# Fitting an antibody to an acidic helix on a staphylococcal universal stress protein

A surface that mixes acidic and nonpolar side chains poses a chemical problem: a binder must cover the greasy parts without stripping water from charges it cannot pair. Here that surface was an acidic helix, with neighboring strands and loops, on a Staphylococcus protein of the universal stress protein family.

Target sequence: MYNNILLAYDFDNSFTNVPKEIESLAAGRDNVTVTLYNVISEAELQSSVRYNNKHLEDIAEEKEHQLHPFIEELEATGVSVNVKFSSGPIKQTLLKELKDSAYDIIVMSNKRDKANLGNVLGNVTHKIANSAEIPVLIIK

Starting antibody Fv: VH: QVQLVQSGAEVKKPGASVKVSCKAFGYIPPNSLAHWVRQAPGQGLEWVGWISMKYDLIRYAQKFQGRVTMTRDTSISTAYMELSRLRSDDTAVYYCARTNRDYGTLALFYWGQGTMVTVSS VL: DIQMTQSPSSVSASVGDRVTIACQASQSIRSNLNWYQQRPGKAPQLLIYKASTLHSGVPSRFSGSGSGTDFTLTINSLQPEDFATYYCQQSFSESSTFGGGTKLEIK

A model of the two together, with the target as the first chain:
Amino acid sequence: MYNNILLAYDFDNSFTNVPKEIESLAAGRDNVTVTLYNVISEAELQSSVRYNNKHLEDIAEEKEHQLHPFIEELEATGVSVNVKFSSGPIKQTLLKELKDSAYDIIVMSNKRDKANLGNVLGNVTHKIANSAEIPVLIIK
Amino acid sequence: QVQLVQSGAEVKKPGASVKVSCKAFGYIPPNSLAHWVRQAPGQGLEWVGWISMKYDLIRYAQKFQGRVTMTRDTSISTAYMELSRLRSDDTAVYYCARTNRDYGTLALFYWGQGTMVTVSS
Amino acid sequence: DIQMTQSPSSVSASVGDRVTIACQASQSIRSNLNWYQQRPGKAPQLLIYKASTLHSGVPSRFSGSGSGTDFTLTINSLQPEDFATYYCQQSFSESSTFGGGTKLEIK
């Protein structure tokens, strides 16, 4: 039973189909929590500090603002949504989050906003599918 | 008008852990960072780390990585610092301090009274 | 980490004197330099942020200047209550650091 869902969000993929799948996982239960999770990369942090004088909290605030329409769409399915950020190397940080917290399933999107056939499977998605010790749902 | 109140003094043996709390009274904007800064007797200020009250983002000073855990409970406006595997050179006053981003800076606007942690046999 | 070097480590001065305290960063921190005063037995208190902005309630005899790597705190017309230790702190990087402190003693 999937009560604690980690939704690994990235801004380079489409999450259009994700709320429908989250609703199916929740199955009308009233105790489902979705943690909407994004890792702020080291490259992004370095660039923001250097060129924009913006720090981790600034970046997180801007990202949460961008996520508001999506959060509303998720909440409309009846689940509770928590937004969480971490910073660091994306793959290692995501795997650490899975180890340090008790999630029932991780949900990811592999649907690119751009039509590019070269590297169809993302490196992060591939690593998580091979390394996670909980169910992995990849939405296309 | 903002007041940070810390938990009381602690005496610990080497190898133990200590958890210090810091409760805020008064209004601080939600995007505040809670910093921990320590001061050994007769020494200067040493930064331990910070936790974001809003987003649970964390940074630790490299010296404390692996021994310190910072947490927060926003429902009671409280930040926590836990230091494990204590040594005698961890004896210090531990201060919490908070930012206020309405001032356009990450300066430490509010300070707790300090918590003395003594590590001895 | 960005290293913060304060000088002098201590200074003796008389009431009414002008005192300057220097702080140097190991790399540019732009204007992300803050000054704190710590009286004996008390918690630190914010004096100046963004290198030169005086915090509310701080007497106008305190001033800060500098940018990049070199910063100064100036106390004009030193008063008895200014007997304290002063710290600079950079808030530019995600891993903040303090200077070693400057103890101000009144002759």

All structures and binding outcomes were computed, not measured. Numbering runs sequentially along each chain. Antibody residues are marked HC (heavy chain) or LC (light chain), and unmarked residues belong to the target.

Initially, the antibody's CDR-H2 loop lay across the helix from Leu56 to Glu64 and the strand around Phe85. CDR-H3 reached Asp58, while CDR-L3 met Leu45, His55 and Leu56. Each design was compared with the parent sequence, meaning the best one up to that point.

## 1. HC Y55L and LC E94M

With HC Y55L and LC E94M, the antibody was predicted to grip the target far worse. HC Tyr55 had rested against Glu57, Ala60, Glu61 and Phe85 and hydrogen-bonded to Glu64, while LC Glu94 had touched Leu45, His55 and Leu56. The variant could not be placed reliably, so neither its contacts nor each mutation's share was known. Both were dropped.

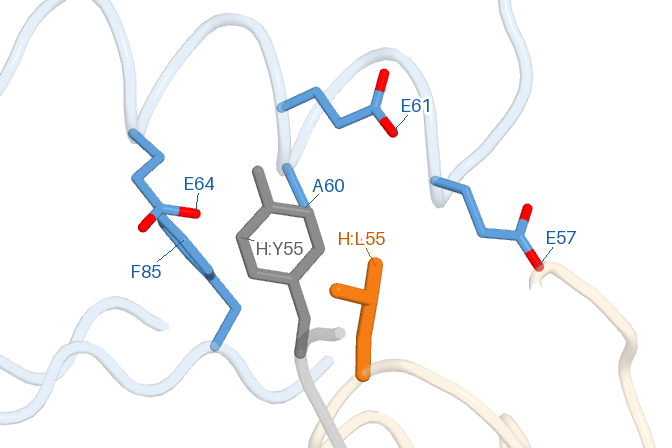
HC Y55L near Glu57, Ala60, Glu61, Glu64 and Phe85, with the old side chain gray, the new one orange and target residues blue. Here and below, any dashes link polar atoms that lie close in one sampled model; the discussion ignores those that don't recur across predictions.

## 2. HC L57F and HC R59I

For HC L57F with HC R59I, the computed verdict was strongly favorable. HC Phe57 kept leucine's contacts with Leu56, Phe85 and Ser86 and added Ile40 and Ala60. HC Ile59 gave up a salt bridge to Glu42 and a hydrogen bond to Ser87. The larger ring plausibly filled the space between helix and strand better, though its effect was not isolated. Both mutations entered the parent sequence.

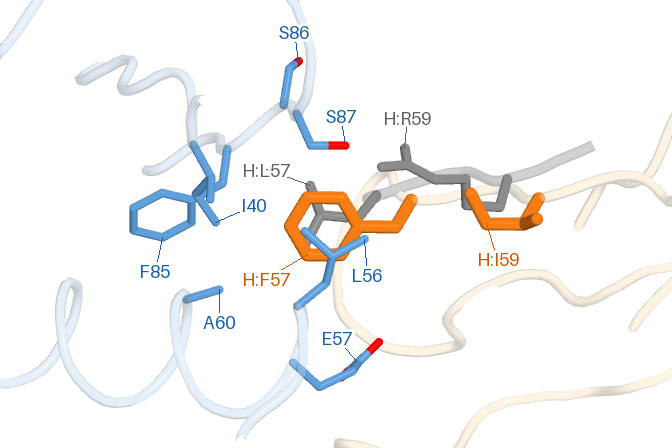
HC L57F and HC R59I near Ile40, Leu56, Ala60, Phe85 and Ser87.

## 3. HC R101K

The HC R101K variant was expected to bind about as tightly as the parent sequence. Lysine preserved the CDR-H3 salt bridge to Asp58, and losing arginine's contact with Glu57 apparently cost little. Arginine stayed.

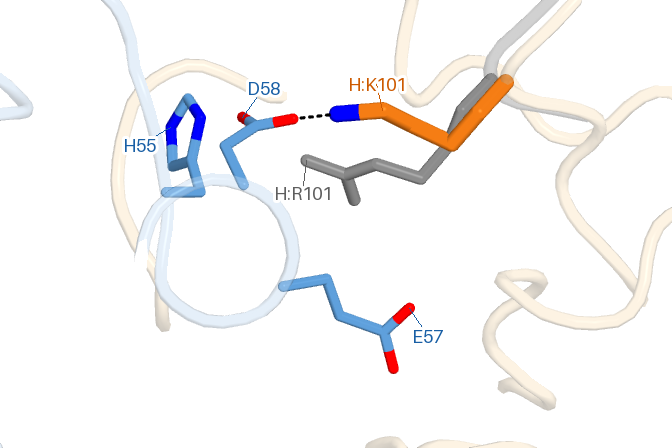
HC R101K beside His55, Glu57 and Asp58.

## 4. HC I59R and LC F92Y

With HC I59R and LC F92Y, predicted binding improved. The restored HC Arg59 hydrogen-bonded to Ser87, whereas isoleucine had lacked a stable partner. LC Tyr92, like phenylalanine, touched Val49 and bonded to His55 through its backbone. Elsewhere, HC Asn31 gained a bond to the Glu57 backbone. The added hydrogen bonds may have helped, and both mutations were carried forward.

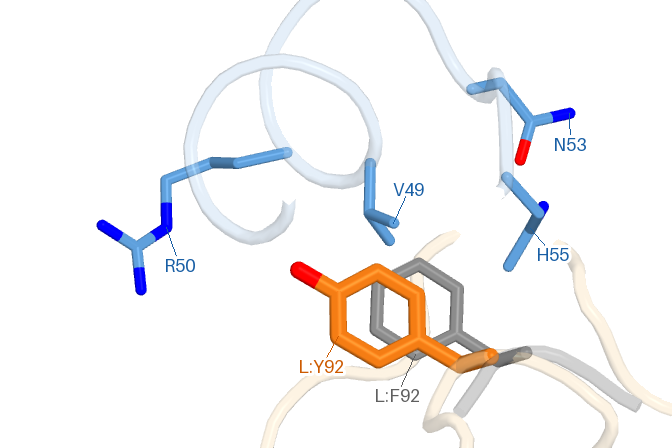
LC F92Y among Val49, Arg50, Asn53 and His55.

## 5. LC S91R and LC Y92I

Modelling LC S91R with LC Y92I suggested essentially unchanged binding. LC residue 91 only grazed His55 before and after. LC Ile92 loosened the Val49 contact and lost the bond to His55, suggesting that neither was indispensable. The parent sequence stood.

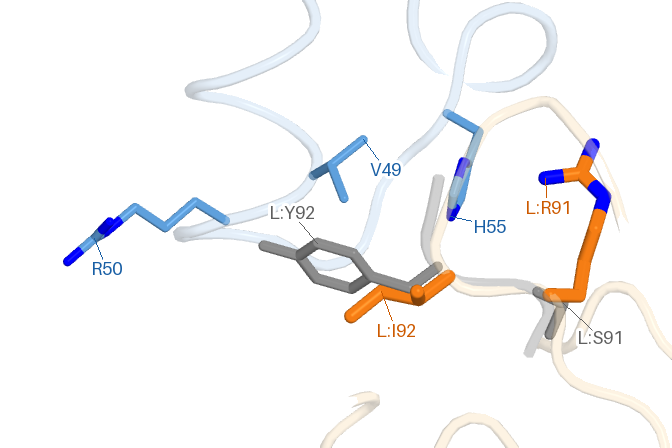
LC S91R and LC Y92I near Val49, Arg50 and His55.

## 6. HC S52R and HC D56A

The HC S52R and HC D56A variant was predicted to be a severely impaired binder. HC Ser52 had hydrogen-bonded to Glu57, and HC Asp56 had leaned on Lys84. Arginine may have been too bulky for serine's place, but no trustworthy complex emerged to support that idea. Neither mutation was kept.

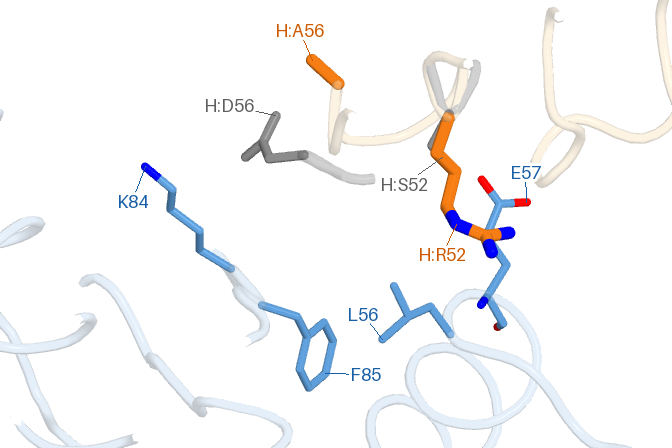
HC S52R and HC D56A overlaid on the parent pose, near Leu56, Glu57, Lys84 and Phe85.

## 7. HC N31T and LC E94V

With HC N31T and LC E94V, the modelled grip was worse. In CDR-H1, HC Thr31 lost asparagine's hydrogen bonds to Glu61 and the Glu57 backbone. LC Val94 merely brushed Leu45, where the longer glutamate had lain against both Leu45 and Leu56. Either loss could have mattered, and the pair was discarded.

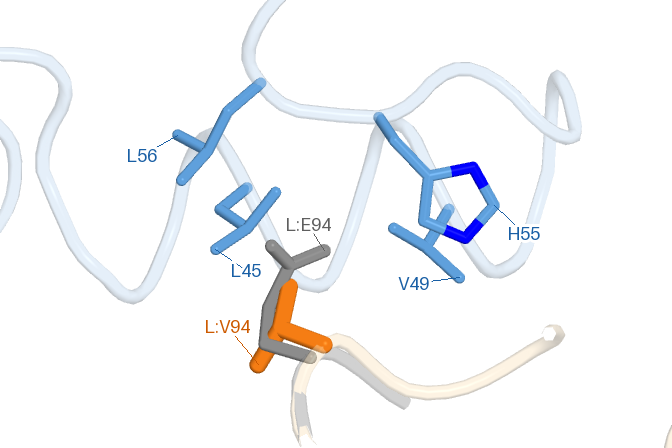
LC E94V beside Leu45, Val49, His55 and Leu56.

## 8. HC F57L and LC S91D

For HC F57L with LC S91D, the predicted verdict was unfavorable. HC Leu57 still met Leu56, Phe85 and Ser86 but no longer reached Glu57 or Ala60, and HC Asn31 lost its hydrogen bonds. LC Asp91, like serine, hardly met His55, making the missing ring the likelier cause. The parent sequence was retained.

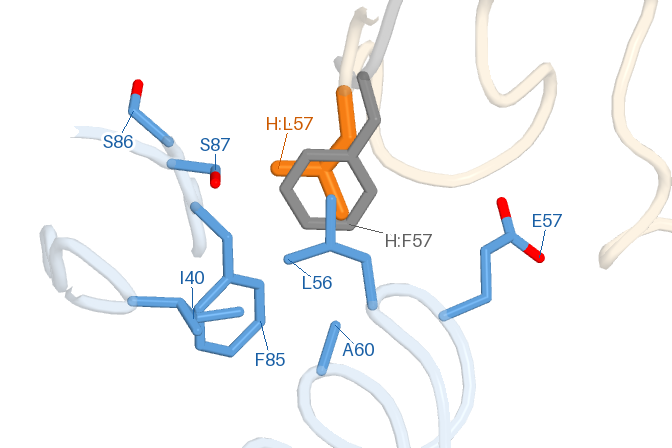
HC F57L among Leu56, Glu57, Ala60, Phe85 and Ser86.

## 9. HC R101T and LC S91R

The variant with HC R101T and LC S91R was expected to bind about as well as the parent sequence. HC Thr101 lost the salt bridge to Asp58, while LC Arg91 stayed at the fringe of His55. That bridge perhaps contributed little, as often happens when water competes for the charges. Neither mutation was adopted.

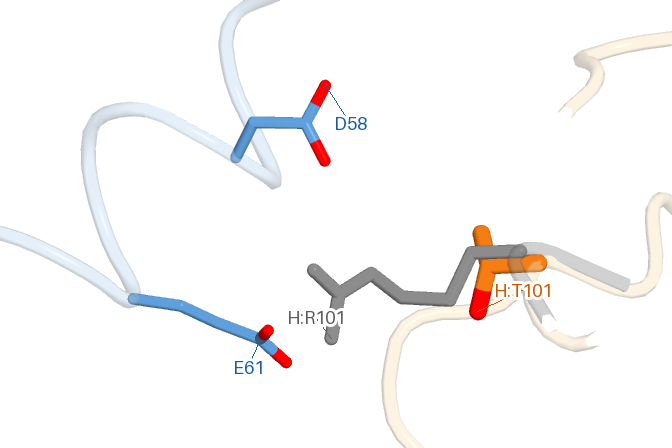
HC R101T near Asp58 and Glu61.

## 10. HC F57L and LC R30I

With HC F57L and LC R30I, computed binding weakened sharply. Leucine again fell short of Glu57 and Ala60, and in CDR-L1, isoleucine could not replace arginine's hydrogen bond to the Arg50 backbone. The steeper decline than in design 8 suggested a role for LC Arg30. Both mutations were rejected.

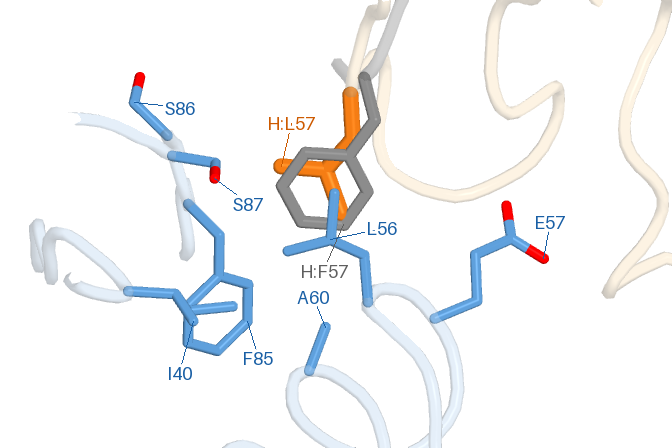
HC F57L with Ile40, Leu56, Glu57, Ala60 and Phe85.

## 11. HC N31G and HC Y55F

Modelling HC N31G with HC Y55F suggested little change in binding. Both positions lost their hydrogen bonds, but HC Phe55 still covered Glu57, Ala60 and Phe85. The ring thus seemed more important than its hydroxyl, although a new salt bridge from HC Lys54 to Glu61 may have compensated. The parent sequence remained.

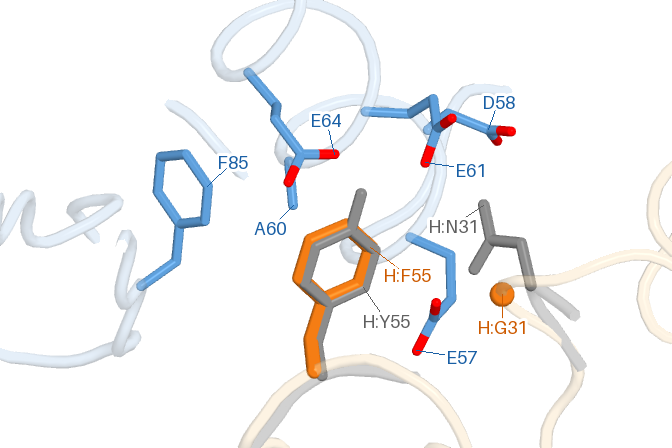
HC N31G and HC Y55F near Glu57, Ala60, Glu61, Glu64 and Phe85.

## 12. HC Y55F and HC F57Y

Combining HC Y55F and HC F57Y gave a greatly impaired binder in the prediction. Both original rings had contacted Ala60 and Phe85, but the variant's placement was uncertain. Because design 11 had tolerated HC Y55F, suspicion fell on HC F57Y, which may have forced a hydroxyl into nonpolar surroundings. Neither was retained.

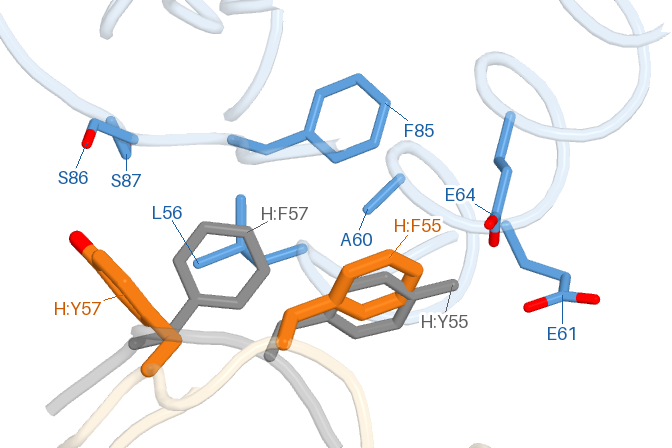
HC Y55F and HC F57Y near Leu56, Ala60, Glu64, Phe85 and Ser86.

## 13. HC L106Y

With HC L106Y alone, the antibody was predicted to grip better. Leucine at this CDR-H3 position had simply rested on His55. Tyrosine kept that contact and hydrogen-bonded to Asp58 and the His55 backbone, probably suiting this polar edge because its hydroxyl can both donate and accept. Although HC Arg59 lost its bond to Ser87, this design became the parent sequence.

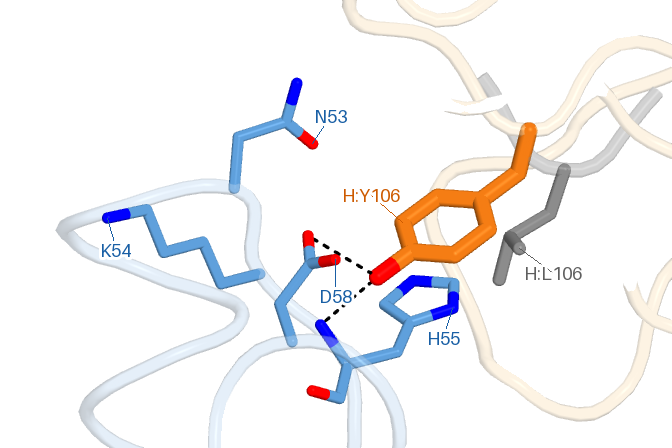
HC L106Y beside target Asn53, Lys54, His55 and Asp58.

## 14. HC Y55A

For HC Y55A, the computed verdict was strongly unfavorable. Alanine kept none of tyrosine's contacts with the helix or Phe85. The antibody shifted, and HC Asn31 and HC Lys54 also lost contacts with Glu61, suggesting that the ring had anchored its neighbors. Tyrosine stayed.

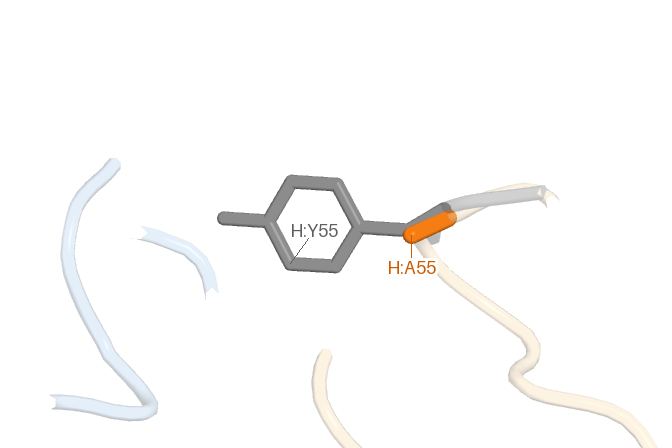
HC Y55A with the parent antibody overlaid on the variant's pose and no target residue within drawing range.

## 15. HC N31R

The HC N31R variant was expected to bind more weakly than the parent sequence. Arginine replaced the hydrogen bond to Glu61 with salt bridges to Asp58 and Glu61, but HC Lys54 and HC Tyr55 lost their own contacts with Glu61. It may have competed for an already satisfied partner, and it was not kept.

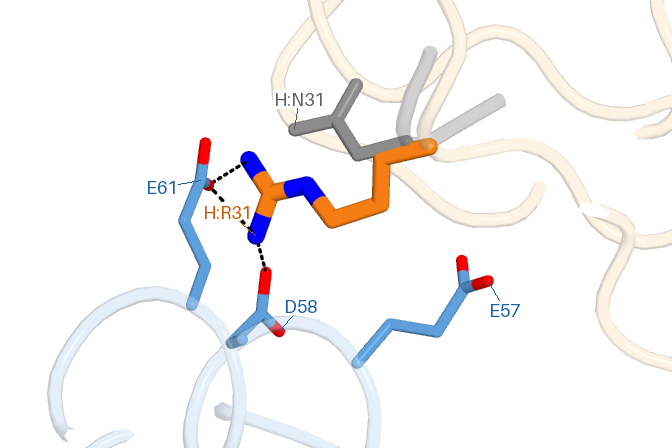
HC N31R beside Glu57, Asp58 and Glu61.

## What this target wants from a binder

Design 13 was the best overall, with far better predicted binding than the start and a confidently modelled interface. It differed from the start by HC L57F, HC L106Y and LC F92Y.

Final sequence: VH: QVQLVQSGAEVKKPGASVKVSCKAFGYIPPNSLAHWVRQAPGQGLEWVGWISMKYDFIRYAQKFQGRVTMTRDTSISTAYMELSRLRSDDTAVYYCARTNRDYGTYALFYWGQGTMVTVSS VL: DIQMTQSPSSVSASVGDRVTIACQASQSIRSNLNWYQQRPGKAPQLLIYKASTLHSGVPSRFSGSGSGTDFTLTINSLQPEDFATYYCQQSYSESSTFGGGTKLEIK

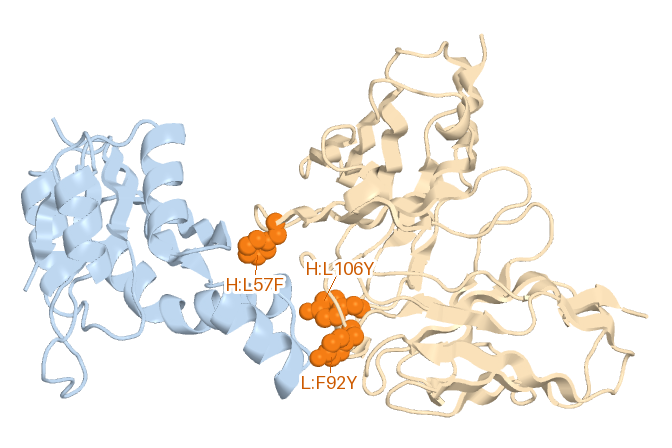
The final complex, with the target pale blue, the antibody pale orange and side chains that differ from the start as orange spheres.

The predictions favored two aromatic rings spanning the helix and Phe85: tyrosine, or possibly phenylalanine, at HC 55 and phenylalanine at HC 57. They also favored tyrosine at HC 106, bonding to His55 and Asp58. Less direct evidence, from paired mutations, supported a small polar serine at HC 52, arginine at LC 30 and glutamate at LC 94. HC 101, LC 91 and LC 92 appeared more forgiving.

The predictions disfavored alanine at HC 55 and arginine at HC 31. Designs with leucine at either ring position, tyrosine at HC 57 or arginine at HC 52 also fared poorly, though each carried a second mutation. Despite the site's acidity, predicted binding seemed to depend more on well-fitted rings than on additional salt bridges.